Nanobody substitutions against an Acidobacteriota MarR-type protein

The starting design is a nanobody (VHH) of 113 residues that sits against an HTH marR-type domain-containing protein from an Acidobacteriota bacterium, with all three CDR loops touching a mostly helical surface.

Target sequence: MPDHERDLVSGVIQLANLLTRRLAPIFERAKVTPQQWSILAALEDSESSMTLAGLARKLMVSKQNMTGMIARLEQLGLAERNEDPKDLRSSRVQLTRRGRALVEKLRPLYEDWCGKLGHDVPEREIAALTRTVDRLISELEQG

Starting nanobody: QVQLVESGGGLVQPGRSLRLSCAASGYEVDFSYNAWYRQAPGKQRELVASITRFSSLEYADSVKGRFTISRDNGKNTVYLQMNSLKPEDTAVYYCNVGVEKYWGQGTQVTVSS

Structure prediction before any mutation:
Amino acid sequence: MPDHERDLVSGVIQLANLLTRRLAPIFERAKVTPQQWSILAALEDSESSMTLAGLARKLMVSKQNMTGMIARLEQLGLAERNEDPKDLRSSRVQLTRRGRALVEKLRPLYEDWCGKLGHDVPEREIAALTRTVDRLISELEQG
Amino acid sequence: QVQLVESGGGLVQPGRSLRLSCAASGYEVDFSYNAWYRQAPGKQRELVASITRFSSLEYADSVKGRFTISRDNGKNTVYLQMNSLKPEDTAVYYCNVGVEKYWGQGTQVTVSS
């Protein structure tokens, strides 16, 4: 492999690990994991319900793993499931009032953390990196 | 197989609006980069608007405040709302999904008196 591509692969893996570890303290106070945060944030962004399949695709996890994560969020009183009126064999997930309140409290902390991470990097470089990451994700999804 | 079907182009007068649609099949627009590019005669294809996998938006300076990219995940469709059209917006507009991966056939937009 060319040195640049190998360095990119290793660097992205290391960055993801570090991001996960450094984000965890923001959510520990609320007793949620970074993965649970991602689900809650996606649900708030939709402002309505999402299917389990849609959430799984959006967060790039298996449907099996998503089902388990939603069950834990239901136990915490943060999310709830209802039947999809368009397909009774599938479920739609939405935030509870308690879940929405939690996201409203945590989102400013998360956004502040993200802003500090990028403080010394020009916005143009961040945007270009985001496009490159999206391209690589798309290629990997093709197999 | 991935198919992108564009519609909504046409001939309009300056100052009017058009809405372009790009219906995708075989690929999900919500979980990917989506963009509109345009190519005027004799010019290179240029980015007009994009929405990333993470829902961040980017616009060419020449269209900021006039054009809006959006997507409807339920219809698997990407839109470009074009307001306050100018003659310099005349071009063939191409839908792109997957960061320059999949392209539509193009739809002509002509802005002329």
């Amino acid at each position: 492999m060319p040195d640049h591509e190998r360095d990119l692969v290793s660097g992205v893996i290391q960055l993801a690990n570090l991001l996960t570890r450094r984000l965890a303290p923001i959510f520990e106070r609320a007793k949620v994991t970074p993965q649970q945060w991602s689900i809650l944030a996606a649900l708030e962004d939709s402002e309505s319900s999402m299917t389990l399949a849609g959430l799984a695709r959006k967060l790039m996890v298996s449907k099996q793993n998503m089902t388990g994560m939603i069950a834990r969020l239901e136990q915490l009183g943060l999310a709830e499931r209802n039947e999809d009126p368009k397909d009774l064999r599938s479920s739609r997930v939405q935030l509870t009032r308690r879940g929405r309140a939690l996201v409203e409290k945590l989102r400013p902390l998360y956004e502040d953390w993200c802003g500090k991470l990028g403080h010394d990097v020009p916005e143009r470089e961040i945007a270009a990196l985001t496009r490159t990451v999206d391209r690589l994700i798309s290629e990997l999804e093709q197999g | 197989q991935v198919q992108l079907v564009e519609s909504g182009g046409g001939l309009v007068q300056p100052g009017r609006s058009l809405r372009l649609s790009c219906a995708a099949s075989g690929y999900e627009v919500d979980f990917s980069y989506n963009a509109w590019y345009r190519q005027a005669p004799g010019k290179q294809r240029e980015l007009v608007a994009s929405i990333t996998r993470f829902s961040s938006l980017e616009y060419a300076d020449s269209v900021k405040g006039r054009f809006t990219i959006s997507r409807d995940n339920g219809k698997n469709t990407v839109y470009l709302q074009m307001n306050s059209l100018k003659p310099e917006d005349t071009a063939v507009y191409y839908c792109n999904v997957g960061v320059e991966k999949y392209w539509g056939q193009g739809t002509q937009v002509t802005v002329s008196s």

Residues are numbered sequentially along each chain, without an antibody numbering scheme. Every structure and binding effect described here is computed, and none is measured.

In the binder's CDR1, Tyr27 hydrogen-bonds to target Ser138, Glu28 forms a salt bridge with target Arg57, Phe31 lies against target Arg57 and Lys58, and Tyr33 rests on target Arg131. In CDR2, Arg53 reaches target Met60, Asp134, Ile137, Ser138 and Glu141, Phe54 covers target Thr130, and Glu58 pairs with target Arg131. In CDR3, Val99 meets target Asp134 and Arg135, and Glu100 pairs with that arginine. Each step substitutes binder residues in the reference, meaning the best design so far.

Once Tyr27Trp, Thr52Ser and Gly98Asn are introduced, the predicted interaction with the target strengthens. Trp27 replaces the hydrogen bond to target Ser138 with packing by its broader ring, while Ser52 and Asn98 only graze the target. Nearby, binder Val99 gains contact with target Arg131, and binder Lys101 forms a salt bridge with target Glu139. The credit cannot be divided among the substitutions, and all three are carried forward.

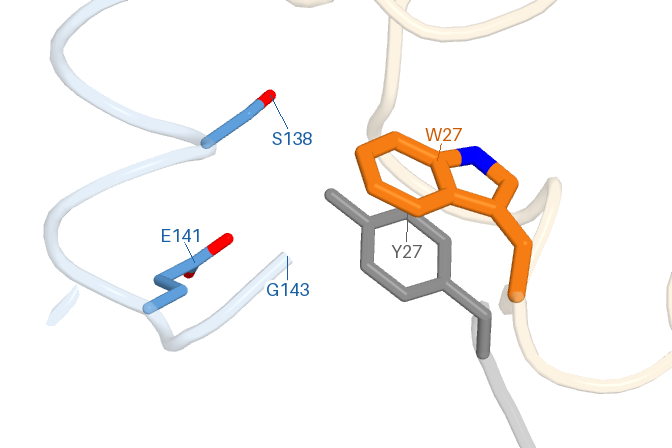
Tyr27Trp beside target Ser138, Glu141 and Gly143, with the old side chain gray, the new one orange and target residues blue. Only one of the repeated predictions is pictured each time, with dashes for its possible hydrogen bonds; the text counts only contacts that most of the models share.

With Asp30Phe and Arg53Leu, the binder likely ranks above the reference. Leu53 gives up the arginine's salt bridges to target Asp134 and Glu141, but retains a backbone hydrogen bond to Asp134 and packing on Asp134 and Ile137. A compact nonpolar side chain may suit the target isoleucine and cost less to bury than a charge. Phe30 merely brushes target Met50, while binder Phe31 gains a backbone hydrogen bond to target Gln142. Both substitutions are kept.

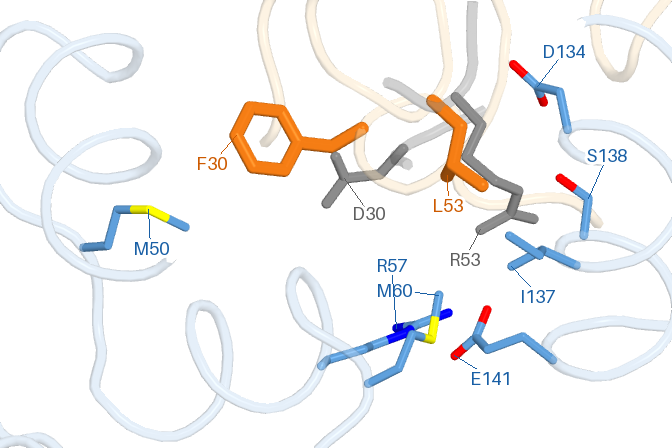
Arg53Leu and Asp30Phe with target Met50, Arg57, Met60, Asp134, Ile137 and Glu141.

For the Glu28Leu, Tyr33Asn and Phe54Trp variant, we'd expect binding to be far weaker than the reference's. No reliable binding arrangement emerges, so only the old contacts offer clues. Leucine cannot reproduce Glu28's salt bridge to target Arg57, asparagine is much shorter than the tyrosine that reached target Arg131 and Asp134, and tryptophan may crowd target Thr130, Asp134 and Ile137. The reference stands.

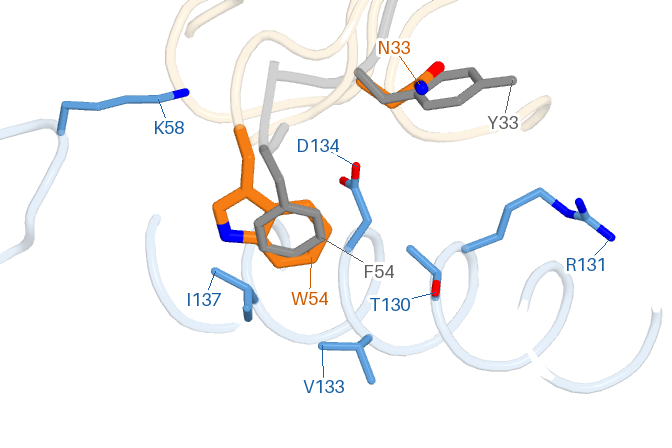
Phe54Trp and Tyr33Asn near target Thr130, Arg131, Asp134 and Ile137.

Once Leu53Gln and Glu100Tyr are in place, the modelled interaction weakens sharply, and the binder cannot be placed with confidence. Glutamine puts a polar amide where leucine lay against target Ile137. Tyrosine removes the charge of Glu100, which in the reference pairs with target Arg131. Either could be responsible, and neither is kept.

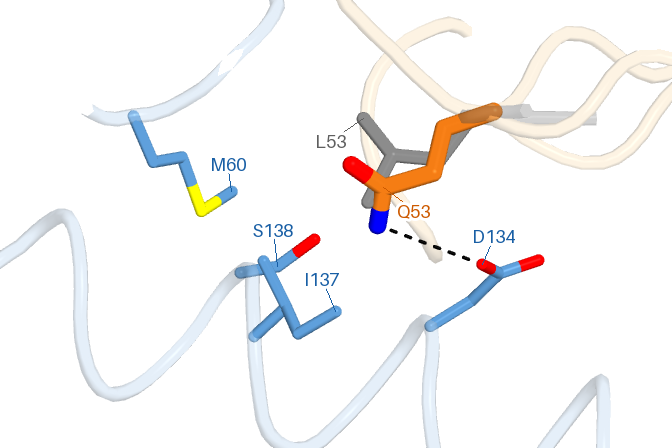
Leu53Gln with target Met60, Asp134, Ile137 and Ser138.

With Trp27Tyr and Phe31Leu, the binder probably falls below the reference. Tyr27 still touches target Gln142 and adds a hydrogen bond to the backbone of target Gly143, but loses the packing on Ser138. Leu31 stays against target Arg57 and Lys58 without the phenylalanine's contact with target Gly54 or its backbone bond to Gln142. The smaller side chains seem to cover this surface less well, and both are dropped.

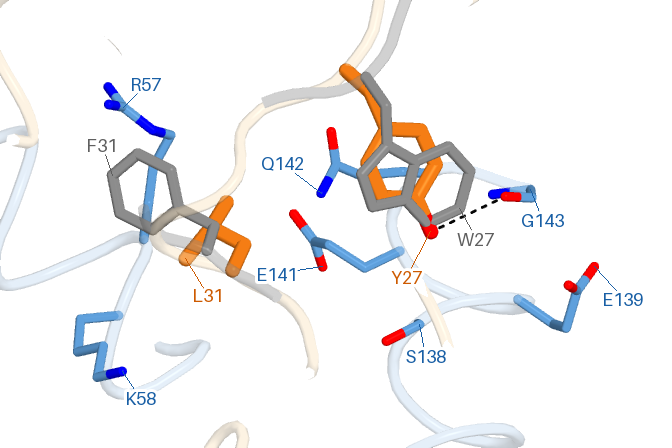
Phe31Leu and Trp27Tyr among target Arg57, Lys58, Ser138, Gln142 and Gly143.

For Ser52Phe, Leu57Lys and Glu100Asp together, we'd expect stronger binding than the reference's. Where serine hardly reached target Asp134, Phe52 lies across target Thr130, Arg131 and Asp134, as binder Tyr33 and Phe54 give up some packing there. A flat ring can cover the nonpolar portions of such polar side chains, a plausible though unisolated source of the gain. Binder position 57 makes no lasting contact either way, and the shorter Asp100 loses the salt bridge to target Arg131. All three enter the reference.

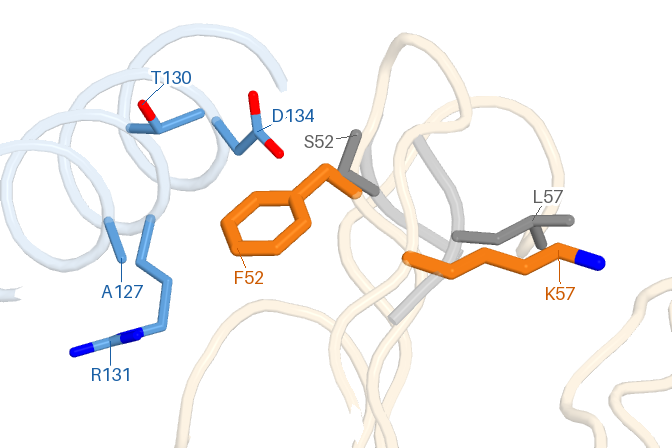
Ser52Phe and Leu57Lys near target Ala127, Thr130, Arg131 and Asp134.

Once Leu53Tyr and Glu58Gln are introduced, the predicted interaction becomes much weaker. Tyr53 touches target Asp134 but loses Ile137 and the backbone hydrogen bonds that leucine made. Gln58 loses the glutamate's faint contact with target Ala127 and Arg131. The binder shifts, taking its Trp27 and Glu28 off target Gln142, which suggests that the ring does not fit the leucine's place. The variant is set aside.

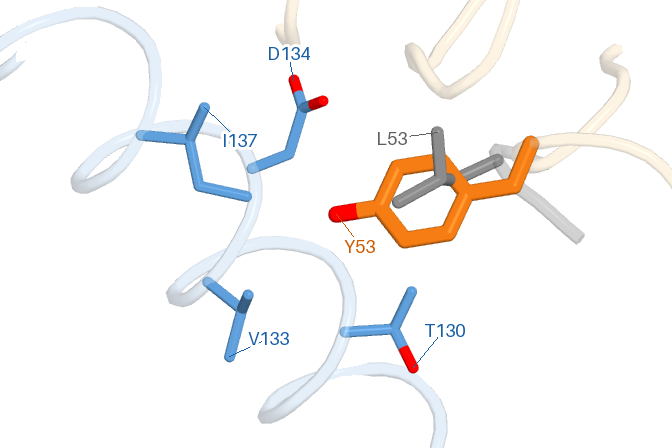
Leu53Tyr, with the old binder laid onto the new pose, beside target Thr130, Val133, Asp134 and Ile137.

With Phe54Lys and Ser55Gly, the binder likely ranks higher than the reference. By now Phe54 only skims the target, as does Ser55. Their replacements do even less, with Lys54 just brushing target Lys58 and Gly55 making no stable contact. Binder Leu53 gains packing on target Met60, while binder Phe30 loses target Met50 and Lys58. The loop may settle more easily, but the contacts do not clearly explain the gain. Both substitutions are carried forward.

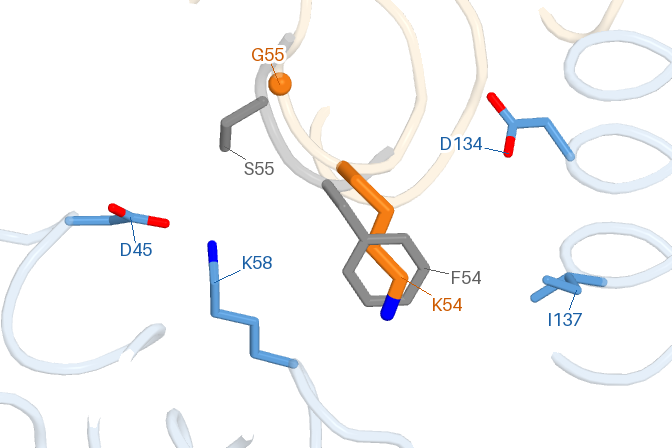
Phe54Lys and Ser55Gly with target Asp45, Lys58, Asp134 and Ile137.

For the Trp27Tyr, Tyr33Arg and Leu53Ile variant, expected binding is far weaker than the reference's. Tyr27 retains target Gln142 but not Ser138 or Gly143, and Ile53 holds target Asp134 and Ile137 but not Met60. Arg33 touches target Asp134 and Arg131, bringing like charges together at the latter. Binder Glu28 and Phe31 also lose their backbone bonds to target Gln142, and binder Asn98 its bond to target Glu139. These scattered losses may add up, and the reference is unchanged.

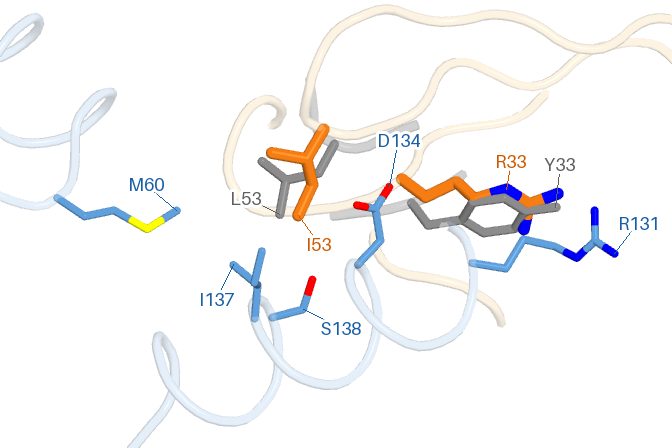
Leu53Ile and Tyr33Arg with target Met60, Arg131, Asp134, Ile137 and Ser138.

Once Glu28His and Phe31Lys are made, the computed interaction weakens. Both positions keep their backbone hydrogen bonds, and Lys31 adds a salt bridge to target Glu141. However, target Arg57 loses both the glutamate's charge and the phenylalanine's ring, and binder Leu53 leaves target Met60. The new ion pair apparently does not compensate, and neither substitution is retained.

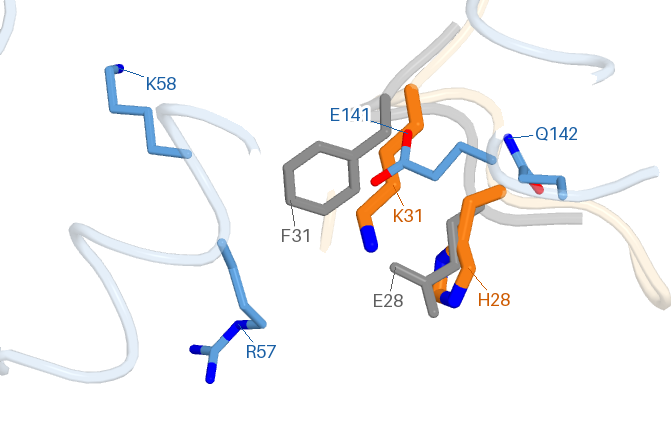
Phe31Lys and Glu28His near target Arg57, Lys58, Glu141 and Gln142.

With Phe31Leu and Phe52Thr, the binder likely ranks far below the reference. Leu31 keeps target Arg57 and the backbone bond to Ser138, but again loses the one to Gln142. Thr52 only grazes target Thr130 and Asp134, where the ring had covered Thr130 and Arg131. Packing thins at two separate parts of the interface, which may account for the size of the drop. The reference stands.

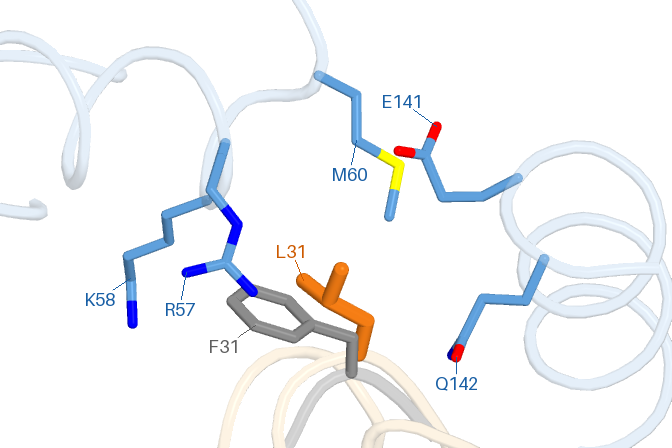
Phe31Leu beside target Arg57, Lys58, Met60, Glu141 and Gln142.

For Phe52Leu with Val99Leu, we'd expect much weaker binding than the reference's, and no dependable complex is modelled. Leu52 lacks the flat face that lay on target Thr130 and Arg131. Val99 sat against target Arg131 and Arg135, with a backbone bond to the latter, and a longer side chain may upset that fit. Both substitutions preserve hydrophobicity, so shape seems to matter. Neither is kept.

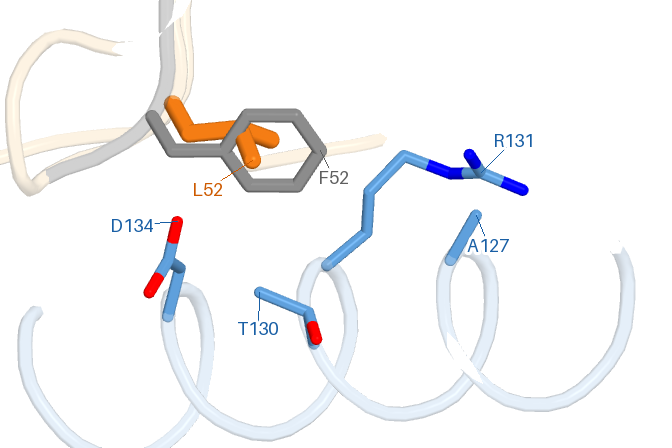
Phe52Leu with target Ala127, Thr130, Arg131 and Asp134.

Once Trp27Ser, Leu53Lys and Asn98Lys are introduced, the predicted interaction weakens greatly, leaving the binder's position uncertain. Serine cannot span target Ser138, Gln142 and Gly143 as tryptophan did. Lys98 replaces a hydrogen-bonding partner of target Glu139, and Lys53 brings a charge toward target Met60 and Ile137. Since the starting design accommodates Arg53, that charge alone is an incomplete explanation. The variant is discarded.

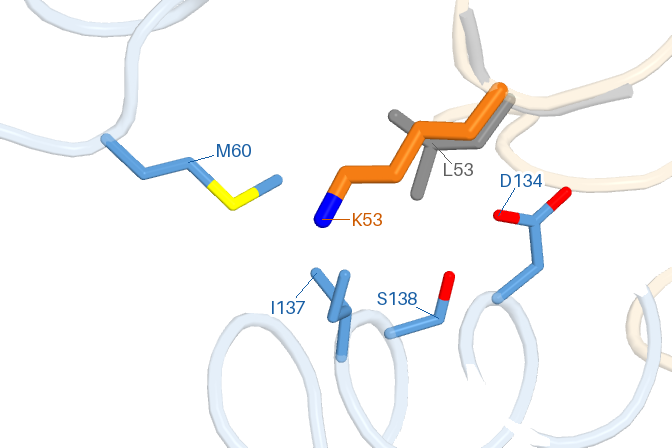
Leu53Lys, with the variant laid onto the earlier design's pose, near target Met60, Asp134, Ile137 and Ser138.

With Ser32Asn and Asn98Leu, the binder probably ranks far behind the reference, and no trustworthy pose is found. In the reference, Ser32 hydrogen-bonds to target Ser138 and Asn98 to target Glu139. Asparagine may be too large for the serine's place, and a leucine side chain cannot hydrogen-bond at all. Both substitutions are dropped.

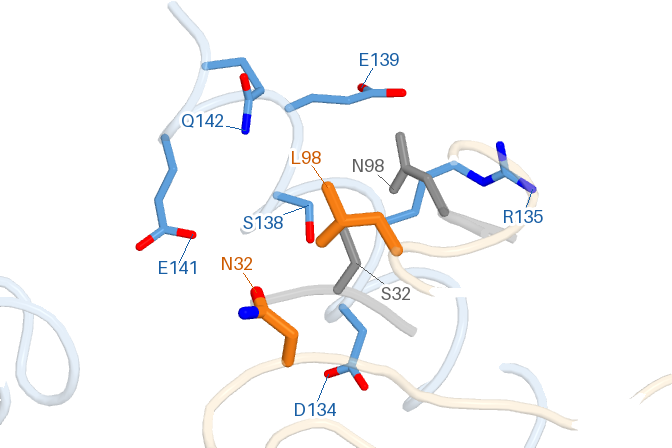
Asn98Leu and Ser32Asn with target Arg135, Ser138, Glu139 and Gln142.

For the Glu28Arg, Phe52Trp and Glu58Ile variant, predicted binding is far weaker than the reference's, with no convincing fit to the target. Binder Glu28 and Glu58 had paired with target Arg57 and Arg131 respectively. One charge is now reversed and the other removed, which probably costs both salt bridges. Trp52 may also be too bulky, though its effect cannot be separated. The reference stays.

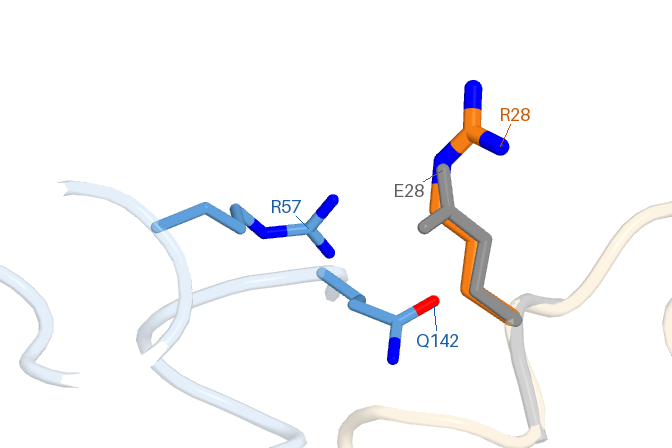
Glu28Arg, with the variant laid onto the earlier design's pose, beside target Arg57 and Gln142.

Once Ser32Glu, Phe52Ile and Leu53Phe are introduced, the modelled interaction weakens severely and the placement becomes unreliable. Glu32 puts a long, charged side chain where serine bonded to target Ser138. Ile52 removes the ring from target Thr130 and Arg131, while Phe53 adds one where leucine fitted among target Met60, Asp134 and Ile137. The two CDR2 positions seem to need different shapes, and nothing is carried forward.

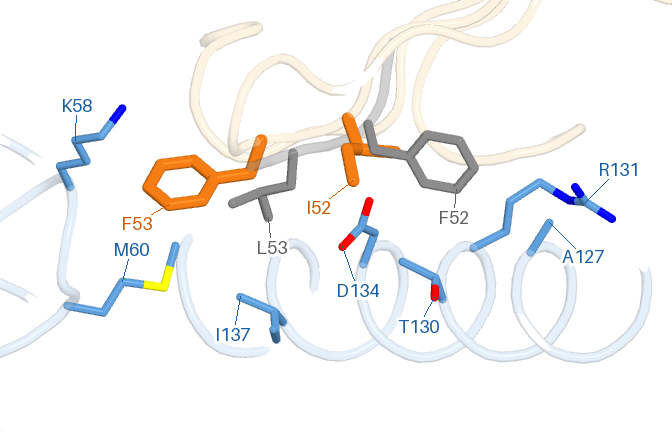
Leu53Phe and Phe52Ile, with the variant laid onto the earlier design's pose, near target Met60, Thr130, Arg131, Asp134 and Ile137.

With Trp27Arg, Phe31Arg and Glu58Asn, the binder likely ranks far lower than the reference, and the prediction settles on no credible complex. CDR1 loses the rings that lay on target Gln142 and Arg57, and Arg31 may be repelled by that target arginine. Asn58 cannot maintain the salt bridge to target Arg131. The variant is set aside.

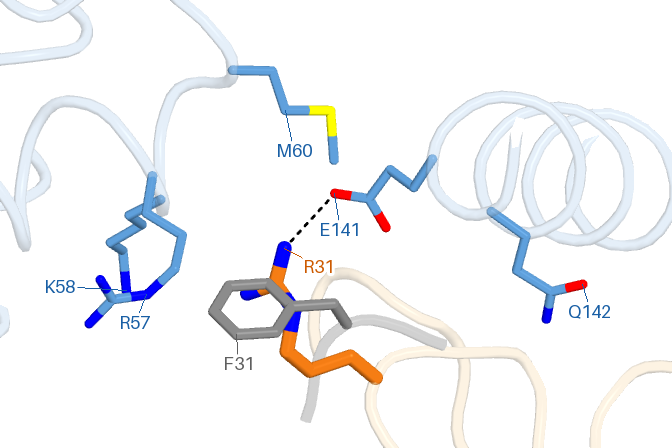
Phe31Arg with target Arg57, Lys58, Met60, Glu141 and Gln142.

For Trp27Leu with Phe31Glu, we'd expect binding to fall far short of the reference's. Leu27 makes no lasting contact. Glu31 forms a salt bridge to target Arg57, but binder Glu28 loses its own, and the backbone bonds from both positions to target Gln142 disappear. The binder shifts, and new contacts, including binder Asp100 with target Arg135, apparently cannot make up for the rings. Neither substitution is kept.

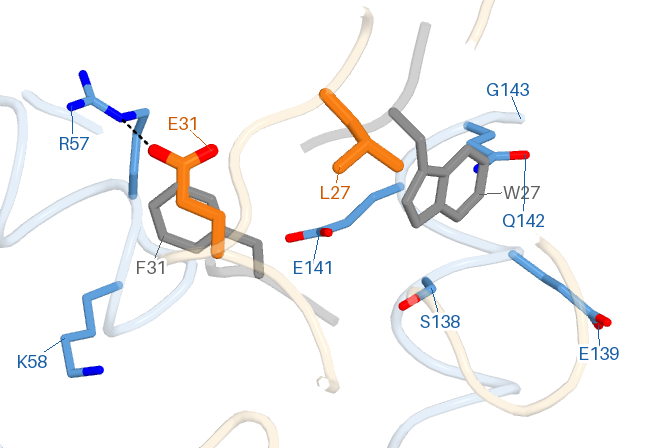
Phe31Glu and Trp27Leu among target Arg57, Lys58, Ser138, Gln142 and Gly143.

The best design overall is the one produced by Phe54Lys and Ser55Gly. It is predicted to bind far better than the start, with a confidently modelled interface. Relative to the start it carries Tyr27Trp, Asp30Phe, Thr52Phe, Arg53Leu, Phe54Lys, Ser55Gly, Leu57Lys, Gly98Asn and Glu100Asp.

Final nanobody: QVQLVESGGGLVQPGRSLRLSCAASGWEVFFSYNAWYRQAPGKQRELVASIFLKGSKEYADSVKGRFTISRDNGKNTVYLQMNSLKPEDTAVYYCNVNVDKYWGQGTQVTVSS

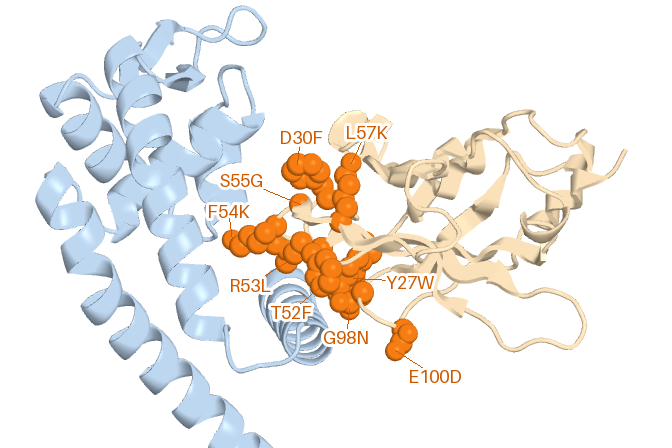
The whole final complex, with the target pale blue, the binder pale orange and side chains that differ from the start as orange spheres.

Against this target, the predictions favor broad rings on a largely polar surface: binder Trp27 over target Ser138, Gln142 and Gly143, Phe31 against target Arg57, and Phe52 across target Thr130 and Arg131. Binder position 53 does best as leucine, fitted among target Met60, Asp134 and Ile137, with Tyr33 and Val99 supplying further packing on target Arg131. Because substitutions came in groups, each individual preference is an inference.

Around that packing, the predictions favor acidic binder residues at 28 and 58, facing target Arg57 and Arg131, small hydrogen-bonding residues at 32 and 98, facing target Ser138 and Glu139, and Lys101 paired with that glutamate. Binder positions 30, 54, 55, 57 and 100 make little direct contact in the best design. The changes to avoid are shrinking the rings at 27, 31 and 52, putting a ring at 53, bringing positive charge up against the target's arginines, and trading CDR1's aromatic packing for a new salt bridge.